Designing a minibinder against a DinB family protein

The target, a DinB family protein from the Terrabacteria group: MVSGNDEVDAMRRRVVVARARLRALLPAAADREPPVDPQTGERWDRFNILGHMSEFPTFWSAELAAAIESGAEFGRRPGSTNRHDAVAGGAAAGEGALKRQVARGIENVLALLVKLQPADLDRTINMRGRGEVTVRWALENLLVGHLEEHCNQLYALTTKG

The starting binder, 63 residues long: LAGLSREEYQELSERVYEKYYLPYLAAKKKGGKKAAKKEAKKLEEKMNSDELQEFRLFLKYGI

In silico complex, binder last:
């Protein structure tokens, strides 16, 4: 059975592994036709994925930090364009800027994880549109697993030529 | 969604929220997960491609 300290440490290690995996994926050719995402219906190329990865870790880490600190409702608002701008603008932003922004976002996730106390994981916070979730659920679904999912998505576009 | 301007996306997102997501949430509040799933299927049949993509984001992330 994993204690709260061990669980946060495990999440941190998963983020570190994802960071290393992403660094290995960034120089690789992405020759495969982008598949339709079964959850969203979107068809994302490499720049769409990197654009998204440049935005969501910073966004969700800041939202979670605020929710943990103050109990404020968190999450994306209807009509917000930040996700769309990041996804659609990835190609125009350019690979170098994307790499730096992704790295910064991952460091923000690690900084959040360092601040957590074991008891924080079981606290409930209020996610817009979904209702109450645990901090554990939010970290897994919005940050840690979310990073791993998009690393898998990038890997799927990558061919060994 | 990728081909929309910022303003087009904002309008789409607000429209999907009001027209589809709020009815979904009302069904969820009234009849739980099962009622919400049934309502979502009905609503999705009425959506164009962009609306469907946005609605699915709301469902996934609880927006």

The site includes the target's loop at R76 to S80, the helix that follows with T81, R83, H84 and D85, a loop at P38 to W44, and the stretch from M127 to R130. The binder meets it with its first and third helices and both ends of its chain. Every structure and outcome here is a computed prediction, not a laboratory measurement. Substitutions are always in the binder, and each candidate is built from and compared with the best design so far, the incumbent.

We begin with S13->G and Q53->H. S13 hydrogen bonds to the backbone of target G79, while Q53 bonds to the backbone of target G41 and rests against G41 and E42. Compared with the incumbent, the pair produces looser predicted binding. No reliable pose emerges. Glycine may destabilize the helix, or histidine may miss glutamine's hydrogen bond.

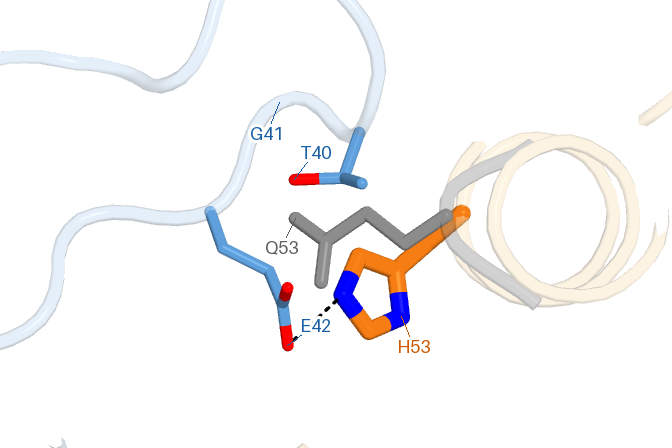
Q53->H beside target T40, G41 and E42, with the old side chain gray, the new one orange and target residues blue. The close-ups each come from a single predicted structure, whose polar contacts are dashed; some don't hold up in repeat predictions, and the text doesn't count them.

Next come S5->A and Q10->K. S5 only grazes target H84, and Q10 lies against target G79. Bearing these substitutions, the binder is predicted to bind with about the same strength, so neither is kept. K10 still meets G79, probably because lysine offers a similar hydrocarbon stem, while binder I63 loses touch with target R76.

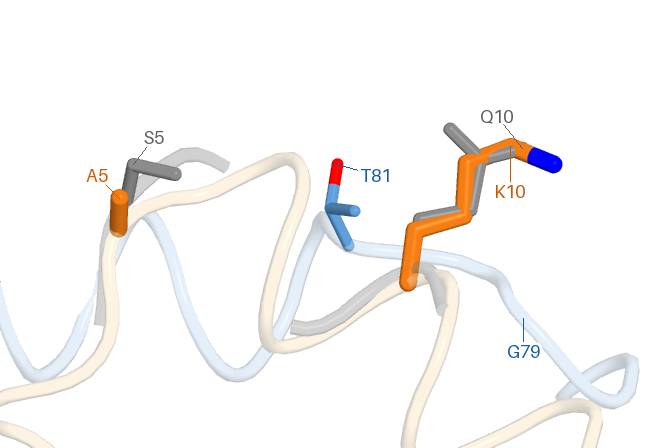
Q10->K and S5->A, with target G79 and T81.

Q10->P changes that same neighbor of target G79 on its own. The way I read the prediction, this is a loss for binding. The binder has no dependable placement, plausibly because proline lacks the backbone NH needed within the first helix.

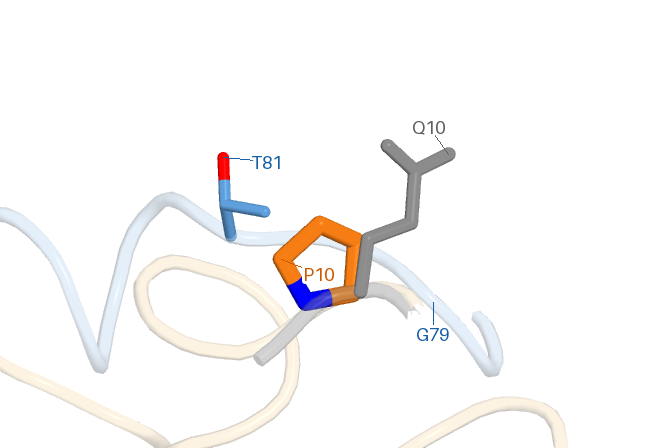
Q10->P laid onto the earlier pose, near target G79 and T81.

Y9->S and I63->S shrink two side chains. Y9 lies against target T81 and H84, and I63 against target R76, R77 and P78. In terms of predicted binding, this is a step backward. The pose is uncertain, and lost packing surface at either position could be responsible.

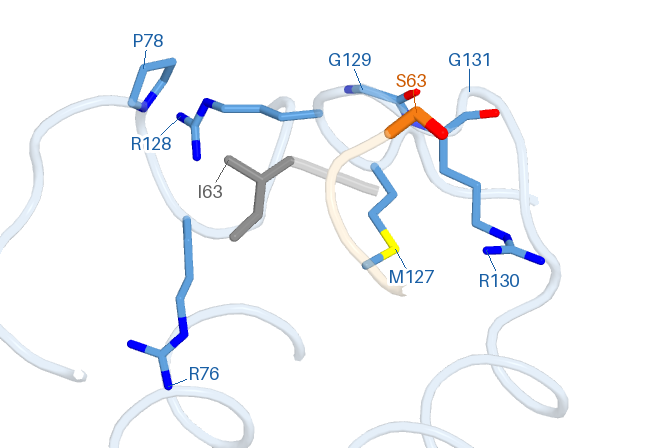
I63->S laid onto the earlier pose, near target R76, P78 and M127 to G131.

In the third helix, R56 leans on target Q39 and T40. Swap in R56->H and the modelled binder ends up binding much like the incumbent, which stays. Histidine only brushes Q39, suggesting that arginine's fuller contact contributes little.

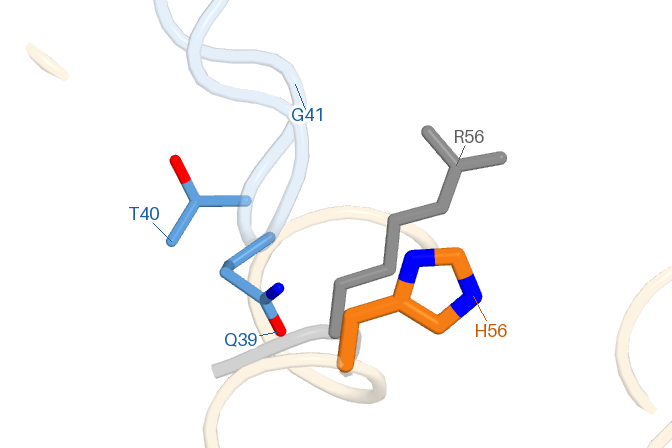
R56->H beside target Q39, T40 and G41.

Now Q10->K is paired with I63->P, replacing the residues against target G79 and target R76 to P78. For this candidate, predicted binding improves, and it becomes the incumbent. K10 hydrogen bonds to the backbone of G79 as binder S13 lets go of it, P63 rests on P78, and binder K28 gains a bond to the backbone of target R130. Proline may help by stiffening the tail. The earlier neutral result with K10 points that way, although proline is not tested alone.

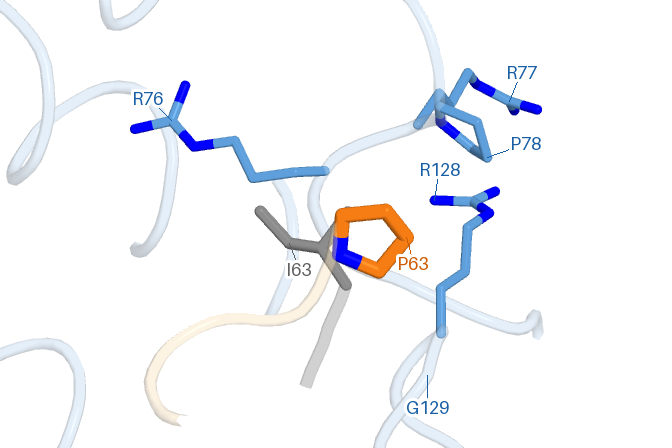
I63->P with target R76 to P78, R128 and G129.

Y9->K puts a flexible, charged chain in place of the ring against target T81 and H84. Compared with the new incumbent, it produces far looser predicted binding. No convincing pose remains. This single substitution shows that position 9 matters, probably because a broad aromatic face suits the threonine and histidine surface.

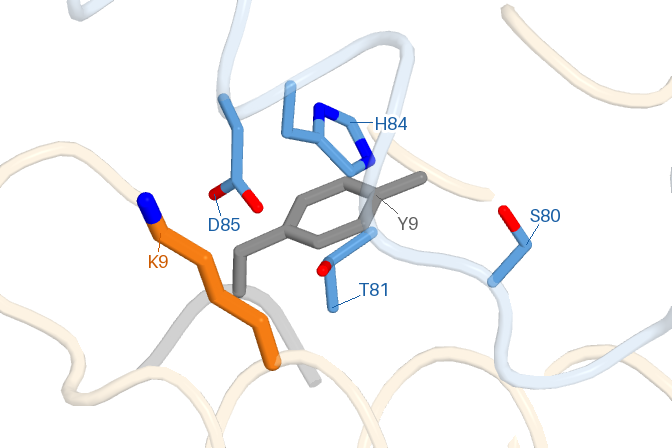
Y9->K near target S80, T81, H84 and D85.

Consider Y21->N, Q53->E and Y61->F together. Y21 and Q53 bond to the target backbone at G129 and G41 respectively, while Y61 touches target L142 and bonds to target H146. So altered, the binder is expected to bind much less strongly. It cannot be placed with confidence, and since each substitution alters a hydrogen bonding group, none can be singled out.

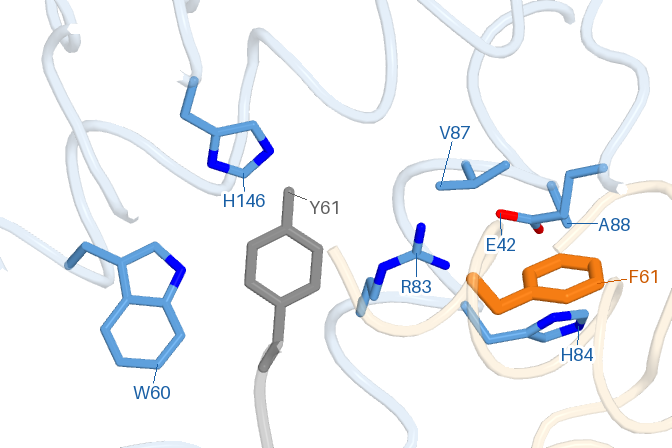
Y61->F laid onto the earlier pose, with target residues including W60, R83 and H146.

K10->N shortens a side chain bonded to target G79, and G62->P replaces a glycine that skims target M127 and R128. I read the computed result as a large loss for binding. The pose is unresolved. Asparagine may fall short of G79, or proline may forbid a backbone shape the tail needs.

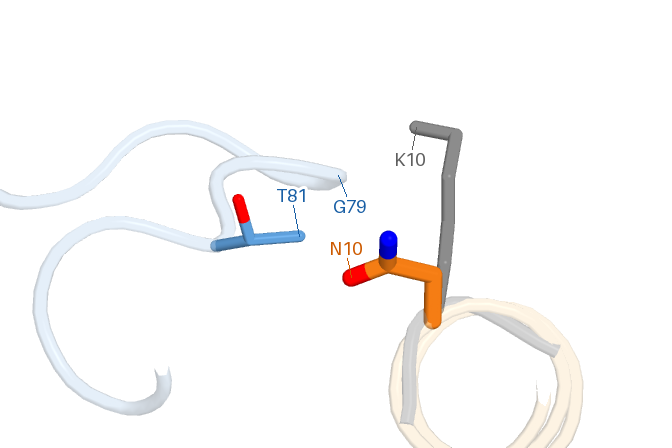
K10->N laid onto the earlier pose, near target G79 and T81.

Y9->Q removes the ring against target T81 and H84, while Y21->F removes the hydroxyl from the tyrosine bonded to target G129. In predicted binding, this is a long step backward. No trustworthy pose is found. The result fits a need for the ring at position 9, though the missing hydroxyl may also count.

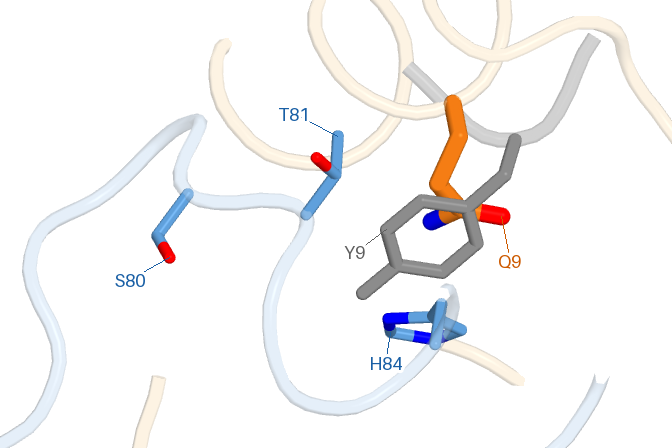
Y9->Q beside target S80, T81 and H84.

Y9 is changed again, now with R6, which forms a salt bridge to target D85, and L25, which touches target G129. Swap in R6->N, Y9->Q and L25->I, and the design ends up a much weaker binder in the prediction. Its placement is unclear, but losing both ring and charge plausibly undermines its hold on the target helix.

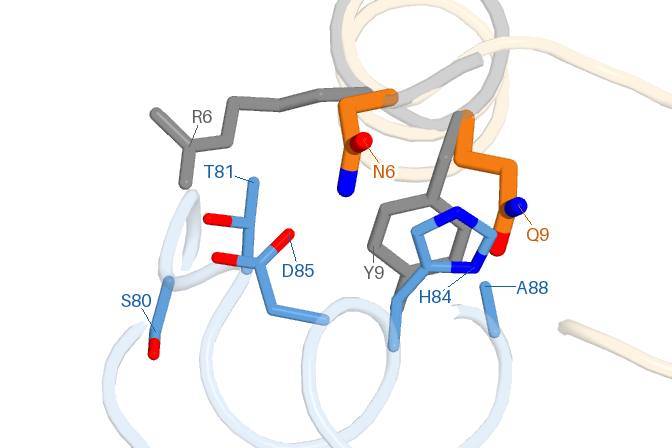
R6->N and Y9->Q laid onto the earlier pose, near target T81, H84 and D85.

Take L4->M with R56->Q. L4 bonds through its backbone to target H84, and R56 lies along target Q39 and T40. For this candidate, predicted binding deteriorates. There is no settled pose, and the old contacts do not explain why, since methionine keeps the backbone and position 56 tolerates histidine.

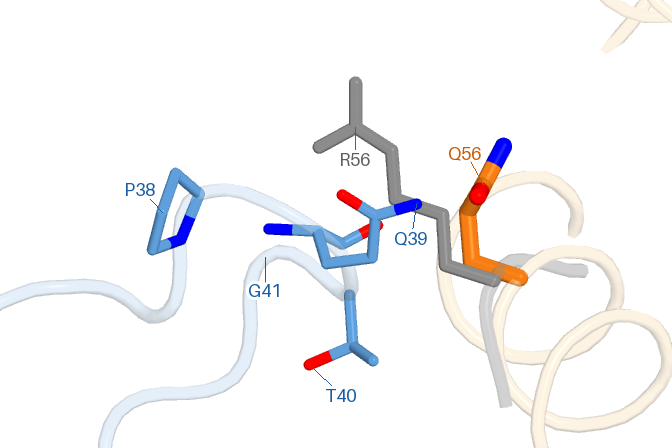
R56->Q beside target P38 to G41.

Y61->Q replaces the tyrosine that meets target L142 and H146. Compared with the incumbent, it produces far tighter predicted binding and is carried forward. Q61 lies against target M127, G129 and R130. The binder's tail gains backbone hydrogen bonds, from G62 to target R76 and from P63 to target W60 and R76. In exchange, Y21 loses its packing with target G129, K28 its bond to target R130, and K60 its salt bridge to target E149. The slimmer glutamine seems to let the tail settle into a better position.

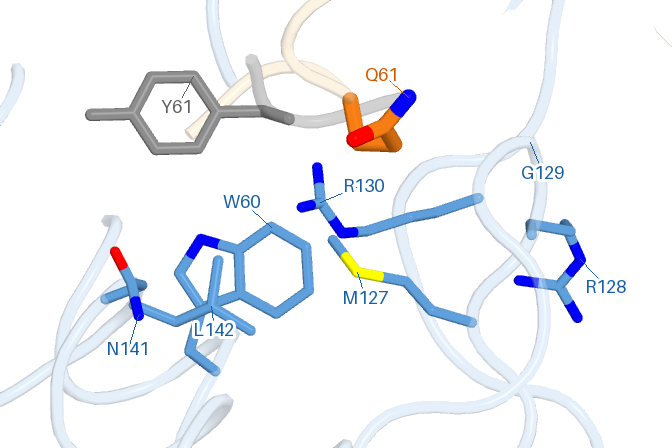
Y61->Q with target W60, M127 to R130, N141 and L142.

L4->I and Q53->G alter the residues bonded to target H84 and G41. Bearing both, the binder is predicted to bind much less strongly. I4 keeps its backbone bond, but G53 merely skims target Q39 and T40, and Q61 slips off target G129. Added contacts from K10 and S13 to target G79, and from R56 to target Q39, do not compensate. Losing the side chain at 53 is the likelier cause, though it is not isolated.

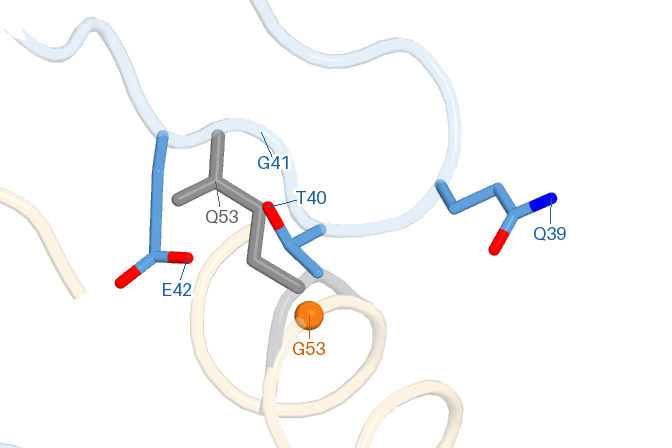
Q53->G beside target Q39 to E42.

Y9->E, Y21->T and L57->Q come together. Y9 covers target T81 and H84, Y21 now hardly reaches target G129, and L57 rests on target R83. As I see the prediction, this is a heavy loss for binding. No firm pose results. Glutamate might be repelled by target D85, and glutamine at 57 gives up nonpolar surface.

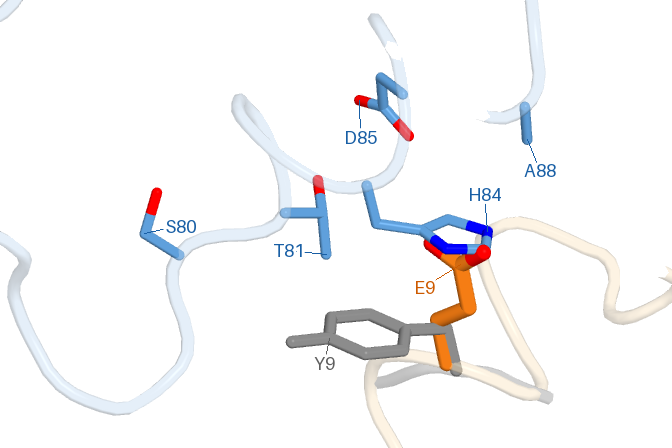
Y9->E laid onto the earlier pose, near target T81, H84 and D85.

In L25->I with L57->M, the first leucine has no lasting target contact and the second meets target R83. In terms of computed binding, the pair falls far behind the incumbent. The pose is indeterminate, and the contacts say little about why. Leucine's shape may matter at 57, or the beta-branched isoleucine may disturb the first helix.

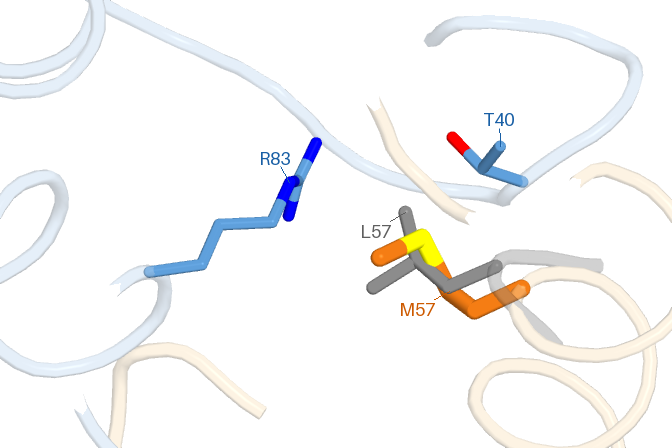
L57->M with target T40 and R83.

Binder A2 lightly brushes target N48, H84, V87 and A88, binder E14 has no steady partner, and binder G62 bonds through its backbone to target R76. Swap in A2->I, E14->L and G62->N, and the design ends up a stronger predicted binder and the new incumbent. I2 still makes only glancing contact, L14 settles on target P78 and G79, and N62 keeps the backbone bond while also packing against R76. Binder K10 and S13 regain contacts with target G79, and Y21 bonds to target G129 as Q61 leaves it. Leucine against proline is an appealing nonpolar match, but the credit belongs to the group.

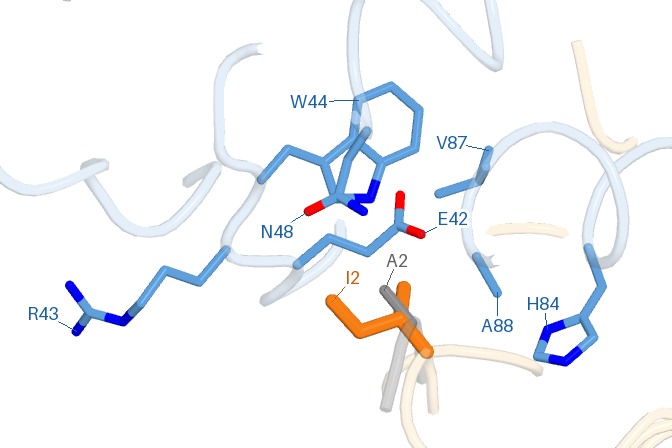
A2->I with target residues including R43, W44, N48, H84, V87 and A88.

R6->Q, R56->L and L57->Y replace, in order, the salt bridge partner of target D85, the residue along target Q39 and T40, and the one against target E42 and R83. For this candidate, predicted binding deteriorates sharply. Q6 hydrogen bonds to target T81 and D85, L56 keeps only T40, and Y57 only R83. Binder Y21, F58 and Q61 lose contacts with target G129, P78 and M127 respectively. The missing charge may matter, or the bulkier tyrosine may shift the binder.

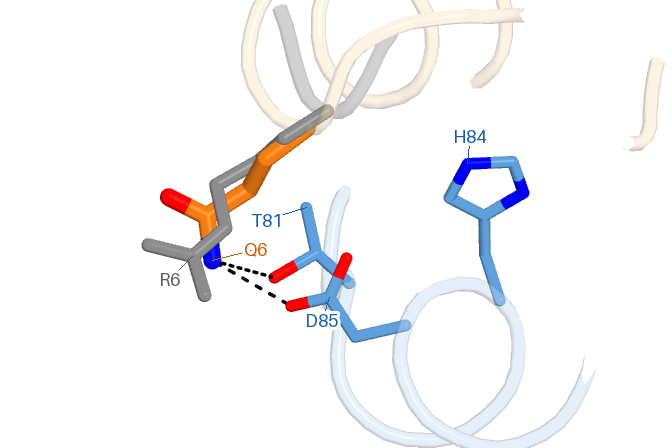
R6->Q beside target T81, H84 and D85.

R6->K, Y9->M and F58->L change the pair holding target T81, H84 and D85, along with a ring against target P78. Compared with the incumbent, they produce far looser predicted binding. The binder adopts a different pose, with L58 on target A20 and R21, K6 just reaching target E149, and M9 grazing target R21 and N152. Keeping charge and hydrophobicity is apparently not enough when the shapes change.

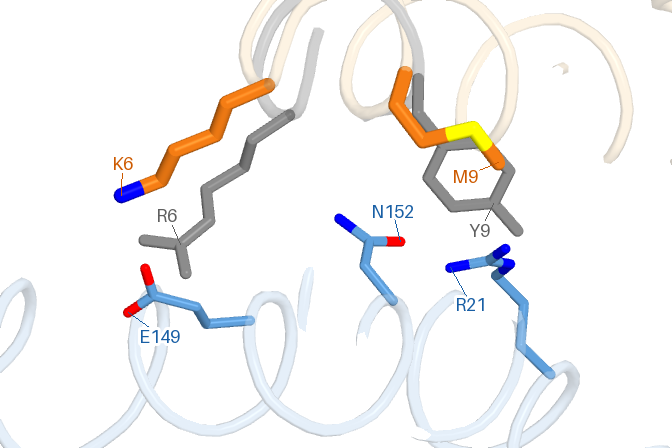
Y9->M and R6->K, with the old binder laid onto the new pose, near target R21, E149 and N152.

The best design overall carries A2->I, Q10->K, E14->L, Y61->Q, G62->N and I63->P. Its interface is confidently modelled, and it is predicted to bind far better than the start.

Its sequence: LIGLSREEYKELSLRVYEKYYLPYLAAKKKGGKKAAKKEAKKLEEKMNSDELQEFRLFLKQNP

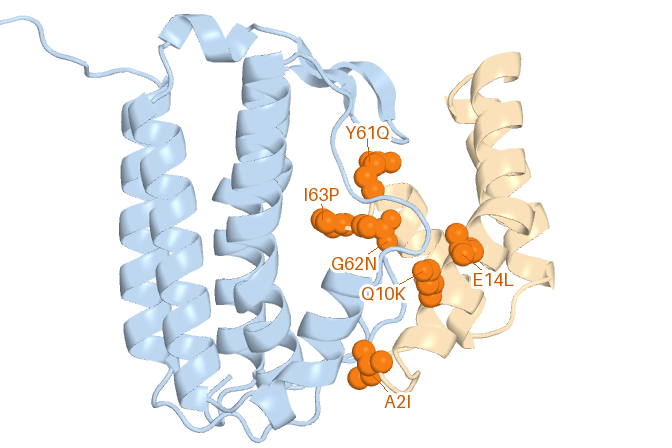
The whole final complex, with the target pale blue, the binder pale orange and side chains that differ from the start as orange spheres.

What does this target want from a binder? Against its helix at T81, H84 and D85, the predictions favor tyrosine at binder position 9, supported by arginine at 6 and a backbone bond from 4. Around target P78 and G79, they favor nonpolar cover from binder L14, Y17 and F58, with a long side chain at 10 and a small hydrogen bond donor at 13. Binder Y21 adds a bond to target G129. In the third helix, the favored arrangement has Q53 bonding to target G41, K60 bonding to target Q39, and L57 lying against target E42 and R83, while position 56 accepts histidine as well as arginine.

The clearest predicted gain lies in the binder's tail, where glutamine at 61 meets target M127 and R130, and the backbone of N62 and P63 bonds to target R76 and W60. The predictions argue against replacing Y9 or putting proline at 10 in the first helix. They also discourage changing R6, Y21, Q53 or L57, although that evidence comes only from combined substitutions and is less certain.